Mutations in a minibinder against uracil-DNA glycosylase

The target is uracil-DNA glycosylase from Francisella tularensis subsp. tularensis.

Target sequence: MTWSDILAEEKQKPYFKQILDFLACESAKGKVIFPTKENIFNAFKYTELDNLKVVILGQDPYHNYNQAHGLAFSVQKGVDIPPSLQNIYKELARSIPEFKTPNHGYLVDWAKQGVFLLNTTLTVEAHKANSHKDIGWETFTDTVINKISENKHNVVFMLWGSHARKKKVLIDSSRHLILESTHPSPLSAHRGFLGCNHFVDCNKYLIEKKDQKIDWNLLC

Starting binder: MRRRFSRFGFRSKNGERVPASVVEFFRSLLDFMRVLFGSTEEDDRRWLRELAESYLRRARRRR

Predicted complex (target, then binder):
């Protein structure tokens, strides 16, 4: 089962064509859009549907140069680790004794293991957080979340913060594990995310369902 | 290296040219269109033409 088996119809829908037209028009006006066009759909490239085990939702891409590369929470190598990802690493270090906190925020090794790192909005204008939230991306990514829920079993969904937690209605909780907490942002992490145990609970569930656990360690 | 498709890019049925930067934007998405939608190379060329024509229709309405 591939992404095309569940998403093929979206290609021809007016809303999806309107997203791409908007991006092309903004680029032609000289506006800078992140991530680069080659990276917009990287989450789907690195995580094949058949191998998908975990969904982690982000909101929109990082809006500064050299940060976003198409995976939620992830930054390119050589870029400072963002505060939310620092707190993700703190929870991993607290809960998984063998976890070695990396010196980078490049999460591709998680994605290749089946961790689908999906922003609900896939593009942003440089320096303008949430600037593309209303161009139709959430229609597409809500469809993706719902189609994963309907066509797979035993997926772990990690929903951090109120925006991500609103997507719970798209997920069949009888088929999947839904793990909810506050957002890993410094503004909220101490109110639930730190101590949530999601990475341990994720691996316990995957093993219980006879699936391969995630090695949360990242290569250097 | 010269990318010849920009000079021979998409023309509308009315002879209007789609800018090379717009064609390159849509072309850069083709690998992902295969991942997301399972299209063949010929389907991709048809879809790219459809996007370019849609771009021209919207550009006319915005003027």
């Amino acid at each position: 089962m591939t992404w095309s088996d569940i998403l093929a119809e979206e290609k021809q829908k007016p809303y999806f064509k309107q997203i791409l037209d908007f991006l092309a028009c903004e680029s032609a006006k000289g506006k800078v859009i992140f991530p680069t066009k080659e990276n917009i759909f990287n989450a789907f490239k690195y995580t094949e549907l058949d191998n998908l085990k975990v969904v982690i939702l982000g909101q929109d891409p990082y809006h500064n140069y050299n940060q976003a590369h198409g995976l939620a929470f992830s930054v390119q190598k050589g870029v400072d680790i963002p505060p939310s990802l620092q707190n993700i690493y703190k929870e991993l270090a607290r809960s998984i004794p063998e976890f070695k906190t990396p010196n980078h925020g490049y999460l591709v090794d998680w994605a290749k293991q089946g961790v689908f790192l999906l922003n609900t909005t896939l593009t942003v204008e440089a320096h303008k957080a949430n600037s593309h939230k209303d161009i139709g991306w959430e229609t597409f990514t809500d469809t993706v979340i719902n189609k994963i829920s309907e066509n797979k079993h035993n997926v772990v969904f990690m929903l951090w913060g109120s925006h991500a937690r609103k997507k719970k209605v798209l997920i069949d909780s009888s088929r999947h594990l839904i793990l909810e907490s506050t957002h890993p942002s410094p503004l909220s992490a101490h109110r639930g995310f730190l101590g949530c145990n999601h990475f341990v609970d994720c691996n316990k569930y995957l093993i219980e369902k006879k699936d391969q656990k995630i090695d949360w360690n990242l290569l250097c | 290296m010269r990318r010849r498709f920009s000079r021979f890019g998409f023309r509308s049925k009315n002879g209007e040219r789609v800018p090379a930067s717009v064609v390159e934007f849509f072309r850069s998405l083709l690998d992902f269109m295969r991942v997301l939608f399972g299209s063949t190379e010929e389907d991709d060329r048809r879809w790219l033409r459809e996007l370019a024509e849609s771009y021209l229709r919207r550009a006319r309405r915005r003027r």

All structures and binding effects described here, however plausible, are computed predictions and have not been measured.

The first variant changes binder F to D at position 25 and F to Y at position 32, both in helix 1. F25 lies against target L23, A24 and K37, and F32 against target E38, F41 and K45. With these mutations, predicted binding weakens, and the starting design remains the reference. The variant cannot be placed reliably, so its contacts are unknown. A carboxylate may suit the nonpolar L23 and A24 poorly, but either mutation could be responsible.

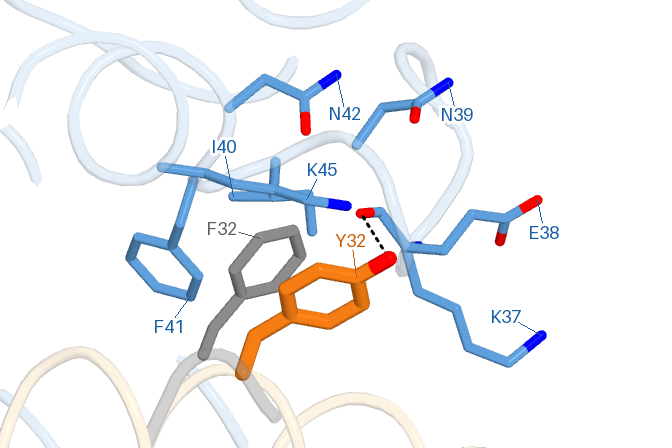
F32Y near target K37, E38, F41 and K45, with the old side chain gray, the new one orange and target residues blue. In every panel, a dashed line is a polar contact in that particular model; some don't hold up in repeat predictions, and the text doesn't count them.

The second variant changes D to E at position 43 and W to F at position 47, in helix 2. D43 grazes target K11, while W47 rests on target K11 and L20. The modelled result is probably a gain in affinity, and this variant becomes the reference. E43 makes no lasting contact, whereas F47 keeps both partners and adds target K17. Binder M33 also gains target F16 and L20. The smaller ring may let the helices settle closer, although its effect is not isolated.

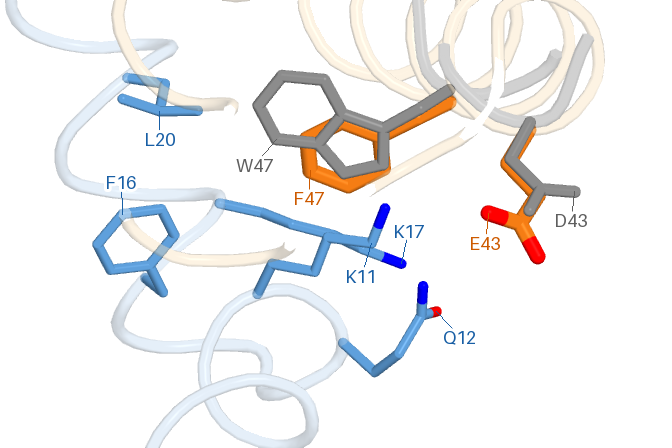
W47F and D43E, with target K11, Q12, F16, K17 and L20.

Next come F to Y at position 26 and F to A at position 47. F26 covers target L20, D21 and A24, and F47 spans target K11, K17 and L20. Against the reference, this pair likely loses by a wide margin in predicted binding and is dropped. Y26 adds a hydrogen bond to D21, but A47 only brushes K17. Losing the ring that covered L20 and the lysines' hydrocarbon stems is a plausible cause, though Y26 may contribute.

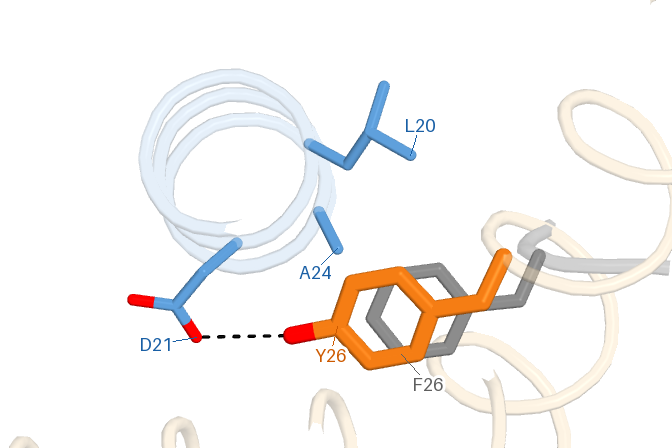
F26Y, with target L20, D21 and A24.

The fourth variant changes only L to E at position 36, near the end of helix 1. L36 sits against target F41 and F44, and its backbone hydrogen-bonds to that of target S4. The modelled interface after this mutation is far less stable, and leucine is kept. No dependable binding arrangement emerges. The likely reason is the cost of stripping water from a charged group to set it against aromatic rings.

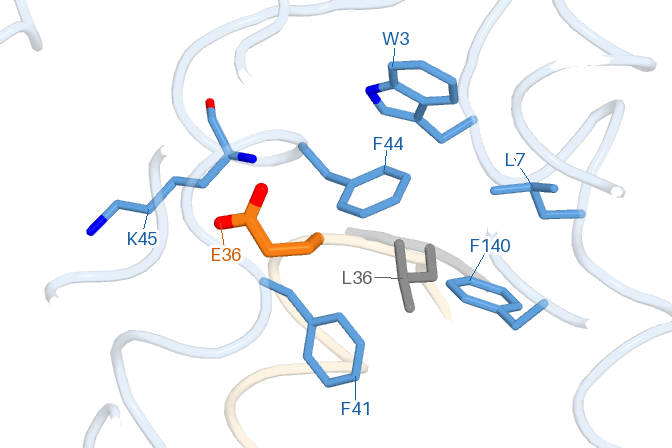
L36E near target F41, F44 and F140, with the variant laid onto the earlier design's pose.

The fifth changes S to T at position 28 and F to R at position 32. S28 touches target K37, and F32 now touches target K37 and E38. Introduced into the binder, these mutations improve predicted affinity, and both enter the reference. T28 reaches E38 as well as K37, while R32 lies along E38 and hydrogen-bonds to its backbone. Threonine's extra methyl group and arginine's polar tip may each suit this charged edge of the site.

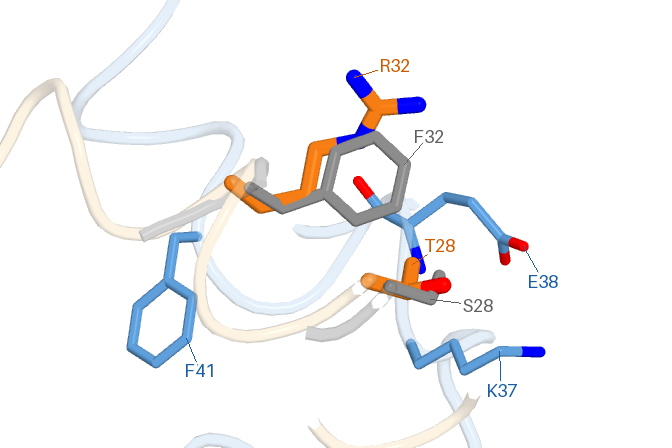
F32R and S28T, with target K37, E38 and F41.

The following variant changes M to A at position 33 and F to Y at position 47. M33 contacts target K11, F16, L20 and F41, and F47 contacts target K11, K17 and L20. With this pair, predicted binding holds steady, and the reference is unchanged. A33 retains only F41. Y47 leaves L20 but touches target Q12 and hydrogen-bonds to the K11 backbone, while binder S39 also bonds to K11. The new polar contacts may offset the lost packing.

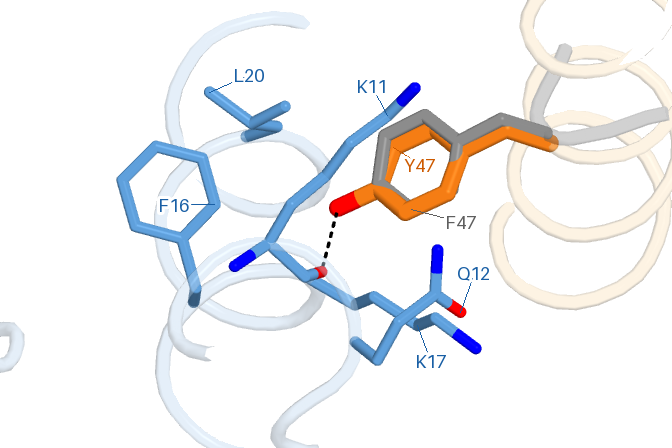
F47Y, with target K11, Q12, F16, K17 and L20.

The seventh variant changes R back to F at position 32 and L to Y at position 51. R32 engages target E38, and L51 in helix 2 rests on target K17 and L20. The prediction is a probable large loss in affinity, so neither mutation is retained. The complex is too uncertain for contacts to be assigned. Since earlier designs accommodate F32, crowding by the larger Y51 is a reasonable suspicion, but an untested one.

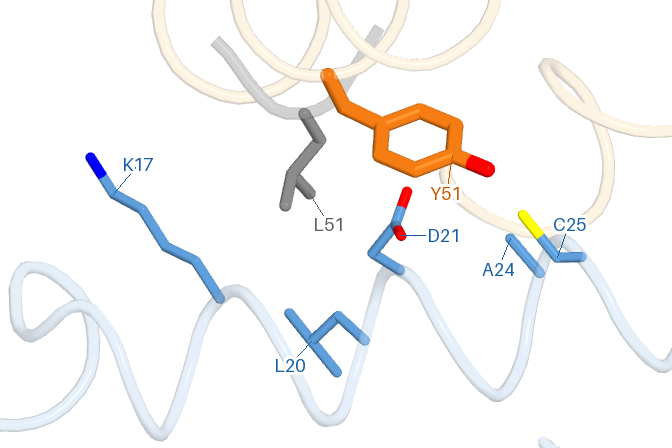
L51Y, with target K17, L20, D21, A24 and C25.

The eighth changes V to Y at position 22 in helix 1 and G to H at position 38 in the following loop. V22 only skims target A24 and A28, and G38 skims target S4. Against the reference, the pair likely loses heavily in computed binding and is set aside. Y22 hydrogen-bonds to target D21 and touches A24 and C25, while H38 meets target T2 and S4. However, binder L36 loses target F140 and binder L51 loses target L20. The added bulk may displace the helices, or the loop may need glycine's flexibility.

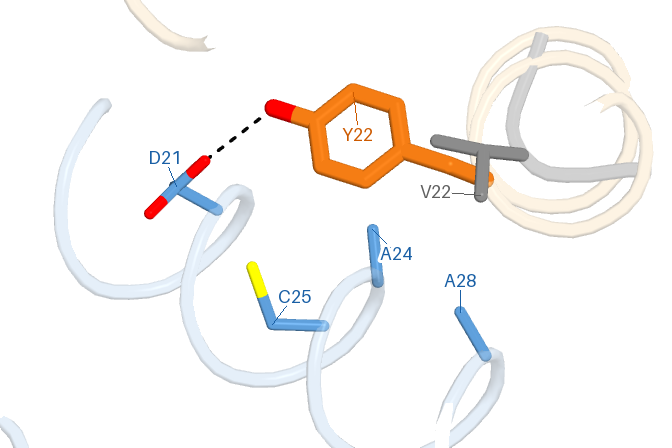
V22Y, with target D21, A24, C25 and A28.

The ninth variant changes R to E at position 62, at the far end of helix 2, where R62 makes only glancing contact with target C25. The modelled interface after this mutation is plausibly more stable, and the variant becomes the reference. E62 forms a salt bridge with target K29, and binder F37 gains target F140. Reversing the charge near a lysine probably turns a mild repulsion into an attraction.

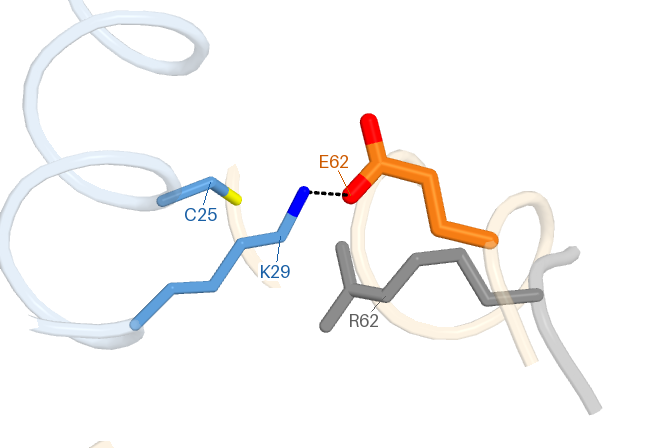
R62E, with target C25 and K29.

The tenth combines F to R at position 5 with L to E at position 36. F5, in a loop, has no persistent target contact, while L36 touches target F41, F44 and F140 and bonds to the S4 backbone. Introduced together, the mutations severely compromise predicted affinity and are discarded. R5 likewise stays clear of the target. E36 keeps F44 and bonds to the backbone of target K45, but loses F41, F140 and S4. As in the fourth variant, a charge seems unable to replace leucine's packing.

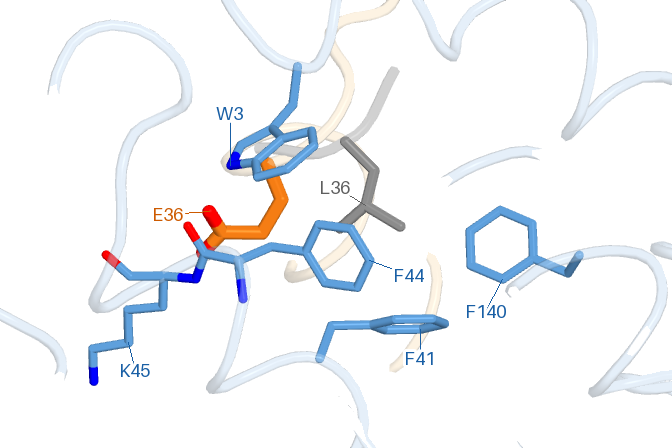
L36E, with target W3, F41, F44, K45 and F140.

The next variant pairs L to I at position 29 with L to E at position 36. L29 touches target K37, and L36 occupies the same aromatic patch. With these mutations, predicted binding weakens, and the reference stands. I29 adds target L20, while E36 again leaves F41 and F140 for K45. The glutamate is the likely cause, although the contacts do not establish why this loss is milder than with E36 alone.

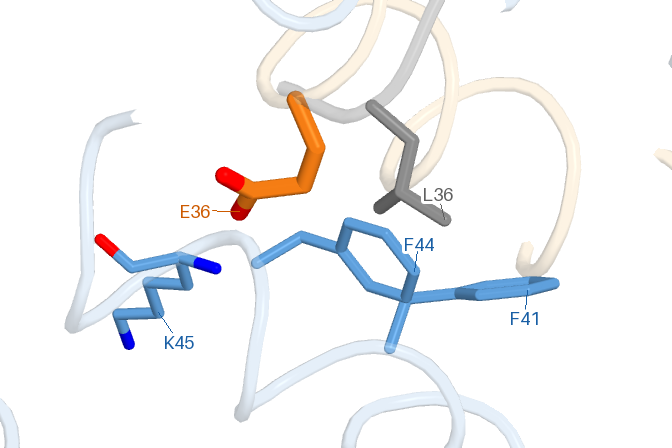
L36E near target F41, F44 and K45, with the old binder laid onto the new pose.

The twelfth changes L to I at position 29 and D to M at position 44. L29 meets target K37, while D44 in helix 2 has no regular partner on the target. The modelled outcome is probably a large loss in affinity, and the pair is not kept. I29 again adds target L20, and M44 makes no lasting contact. Binder L36 loses target F140 and binder F37 loses target A8, but such small shifts hardly explain so large a loss.

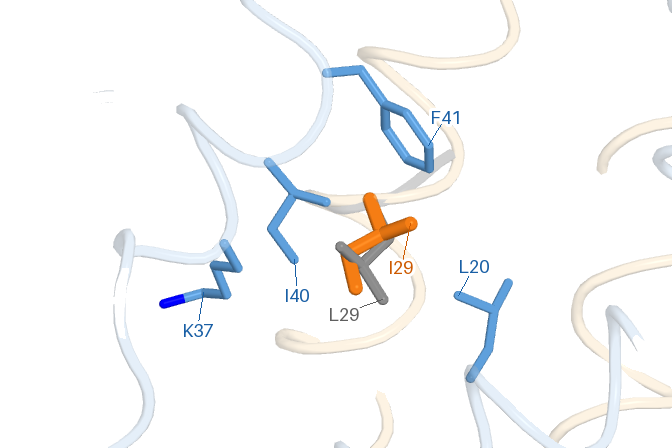
L29I, with target L20, K37, I40 and F41.

The thirteenth changes R to I at position 32 and L to E at position 36. R32 lies on target E38, close to the like charge of target K45, and L36 rests on target F41, F44 and F140. Against the reference, this variant likely falls far behind in predicted binding and is dropped. I32 touches E38 and F41, but E36 contacts only K45, and binder F37 moves from target A8 and F16 to F41 and F44. Losing the leucine probably unseats this end of the helix.

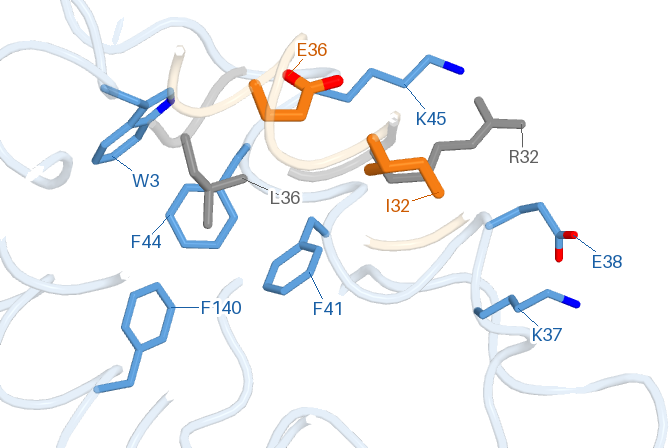
L36E and R32I, with target E38, F41, F44, K45 and F140.

The fourteenth changes R to Q at position 32 and M to V at position 33. R32 touches target E38, and M33 reaches target F16, L20 and F41. The computed interface after these mutations is much less stable, so the reference is retained. Q32 adds F41 and a hydrogen bond to target K45, but V33 loses L20, and binder V35 and L36 lose target F44 and F140, respectively. Because alanine at position 33 is tolerated alongside Y47, shortening alone is a doubtful explanation. Valine's branching may disturb the helix, or arginine may be missed.

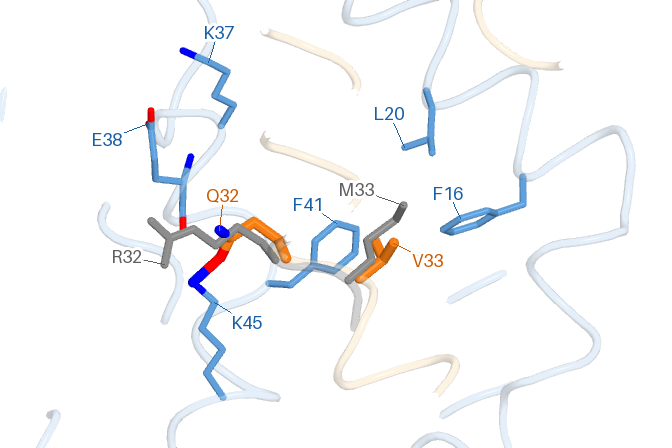
R32Q and M33V, with target F16, L20, E38, F41 and K45.

The fifteenth changes E to K at position 50 and Y to W at position 55. E50 forms a salt bridge with target K17, and Y55 lies on target A24 and C25. Introduced into the binder, the pair compromises predicted affinity and is not adopted. K50 merely grazes target Q12, and W55 finds no new partner. Binder R58 also loses its salt bridge with target D21. The broken charge pairs probably account for the decline, though the two mutations are not separated.

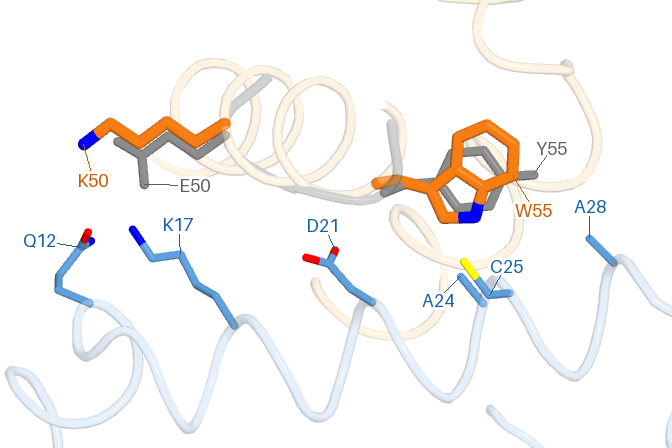
Y55W and E50K, with target Q12, K17, D21, A24 and C25.

The best design overall is the ninth variant, which is predicted to bind far better than the starting design, with a confidently modelled interface. It carries S to T at position 28, F to R at 32, D to E at 43, W to F at 47 and R to E at 62.

Final binder: MRRRFSRFGFRSKNGERVPASVVEFFRTLLDRMRVLFGSTEEEDRRFLRELAESYLRRARRER

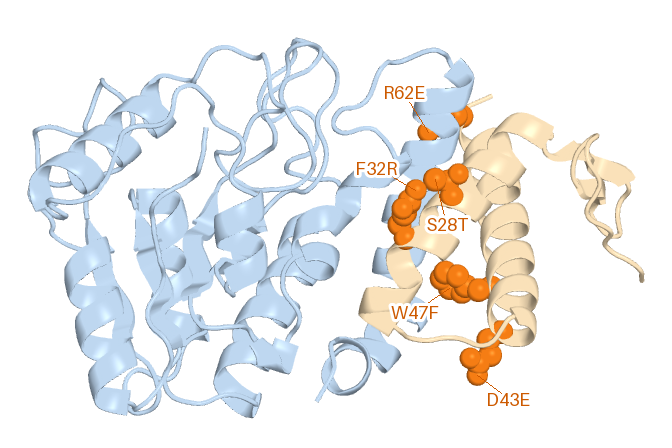
The whole final complex, with the target pale blue, the binder pale orange and side chains that differ from the start as orange spheres.

The predictions favor a hydrophobic core of contacts from both helices. Binder L36 covers target F41, F44 and F140, flanked by binder V35 on target F44 and binder F37 on target L7, A8 and F16. Binder F26, M33, F47 and L51 surround target L20, and binder F25 covers target L23 and A24. Position 47 appears to suit a single aromatic ring. At the edges, the predictions favor polar and complementary side chains: binder T28 and R32 beside target E38, and binder E50, R58 and E62 paired with target K17, D21 and K29, respectively.

The clearest thing to avoid is a negative charge at binder position 36. Evidence from paired mutations, which is less certain, also argues against aspartate at 25, alanine at 47, lysine at 50 and added bulk at 22, 38 or 51. New hydrogen bonds do not appear to compensate when the hydrophobic packing is broadly disturbed.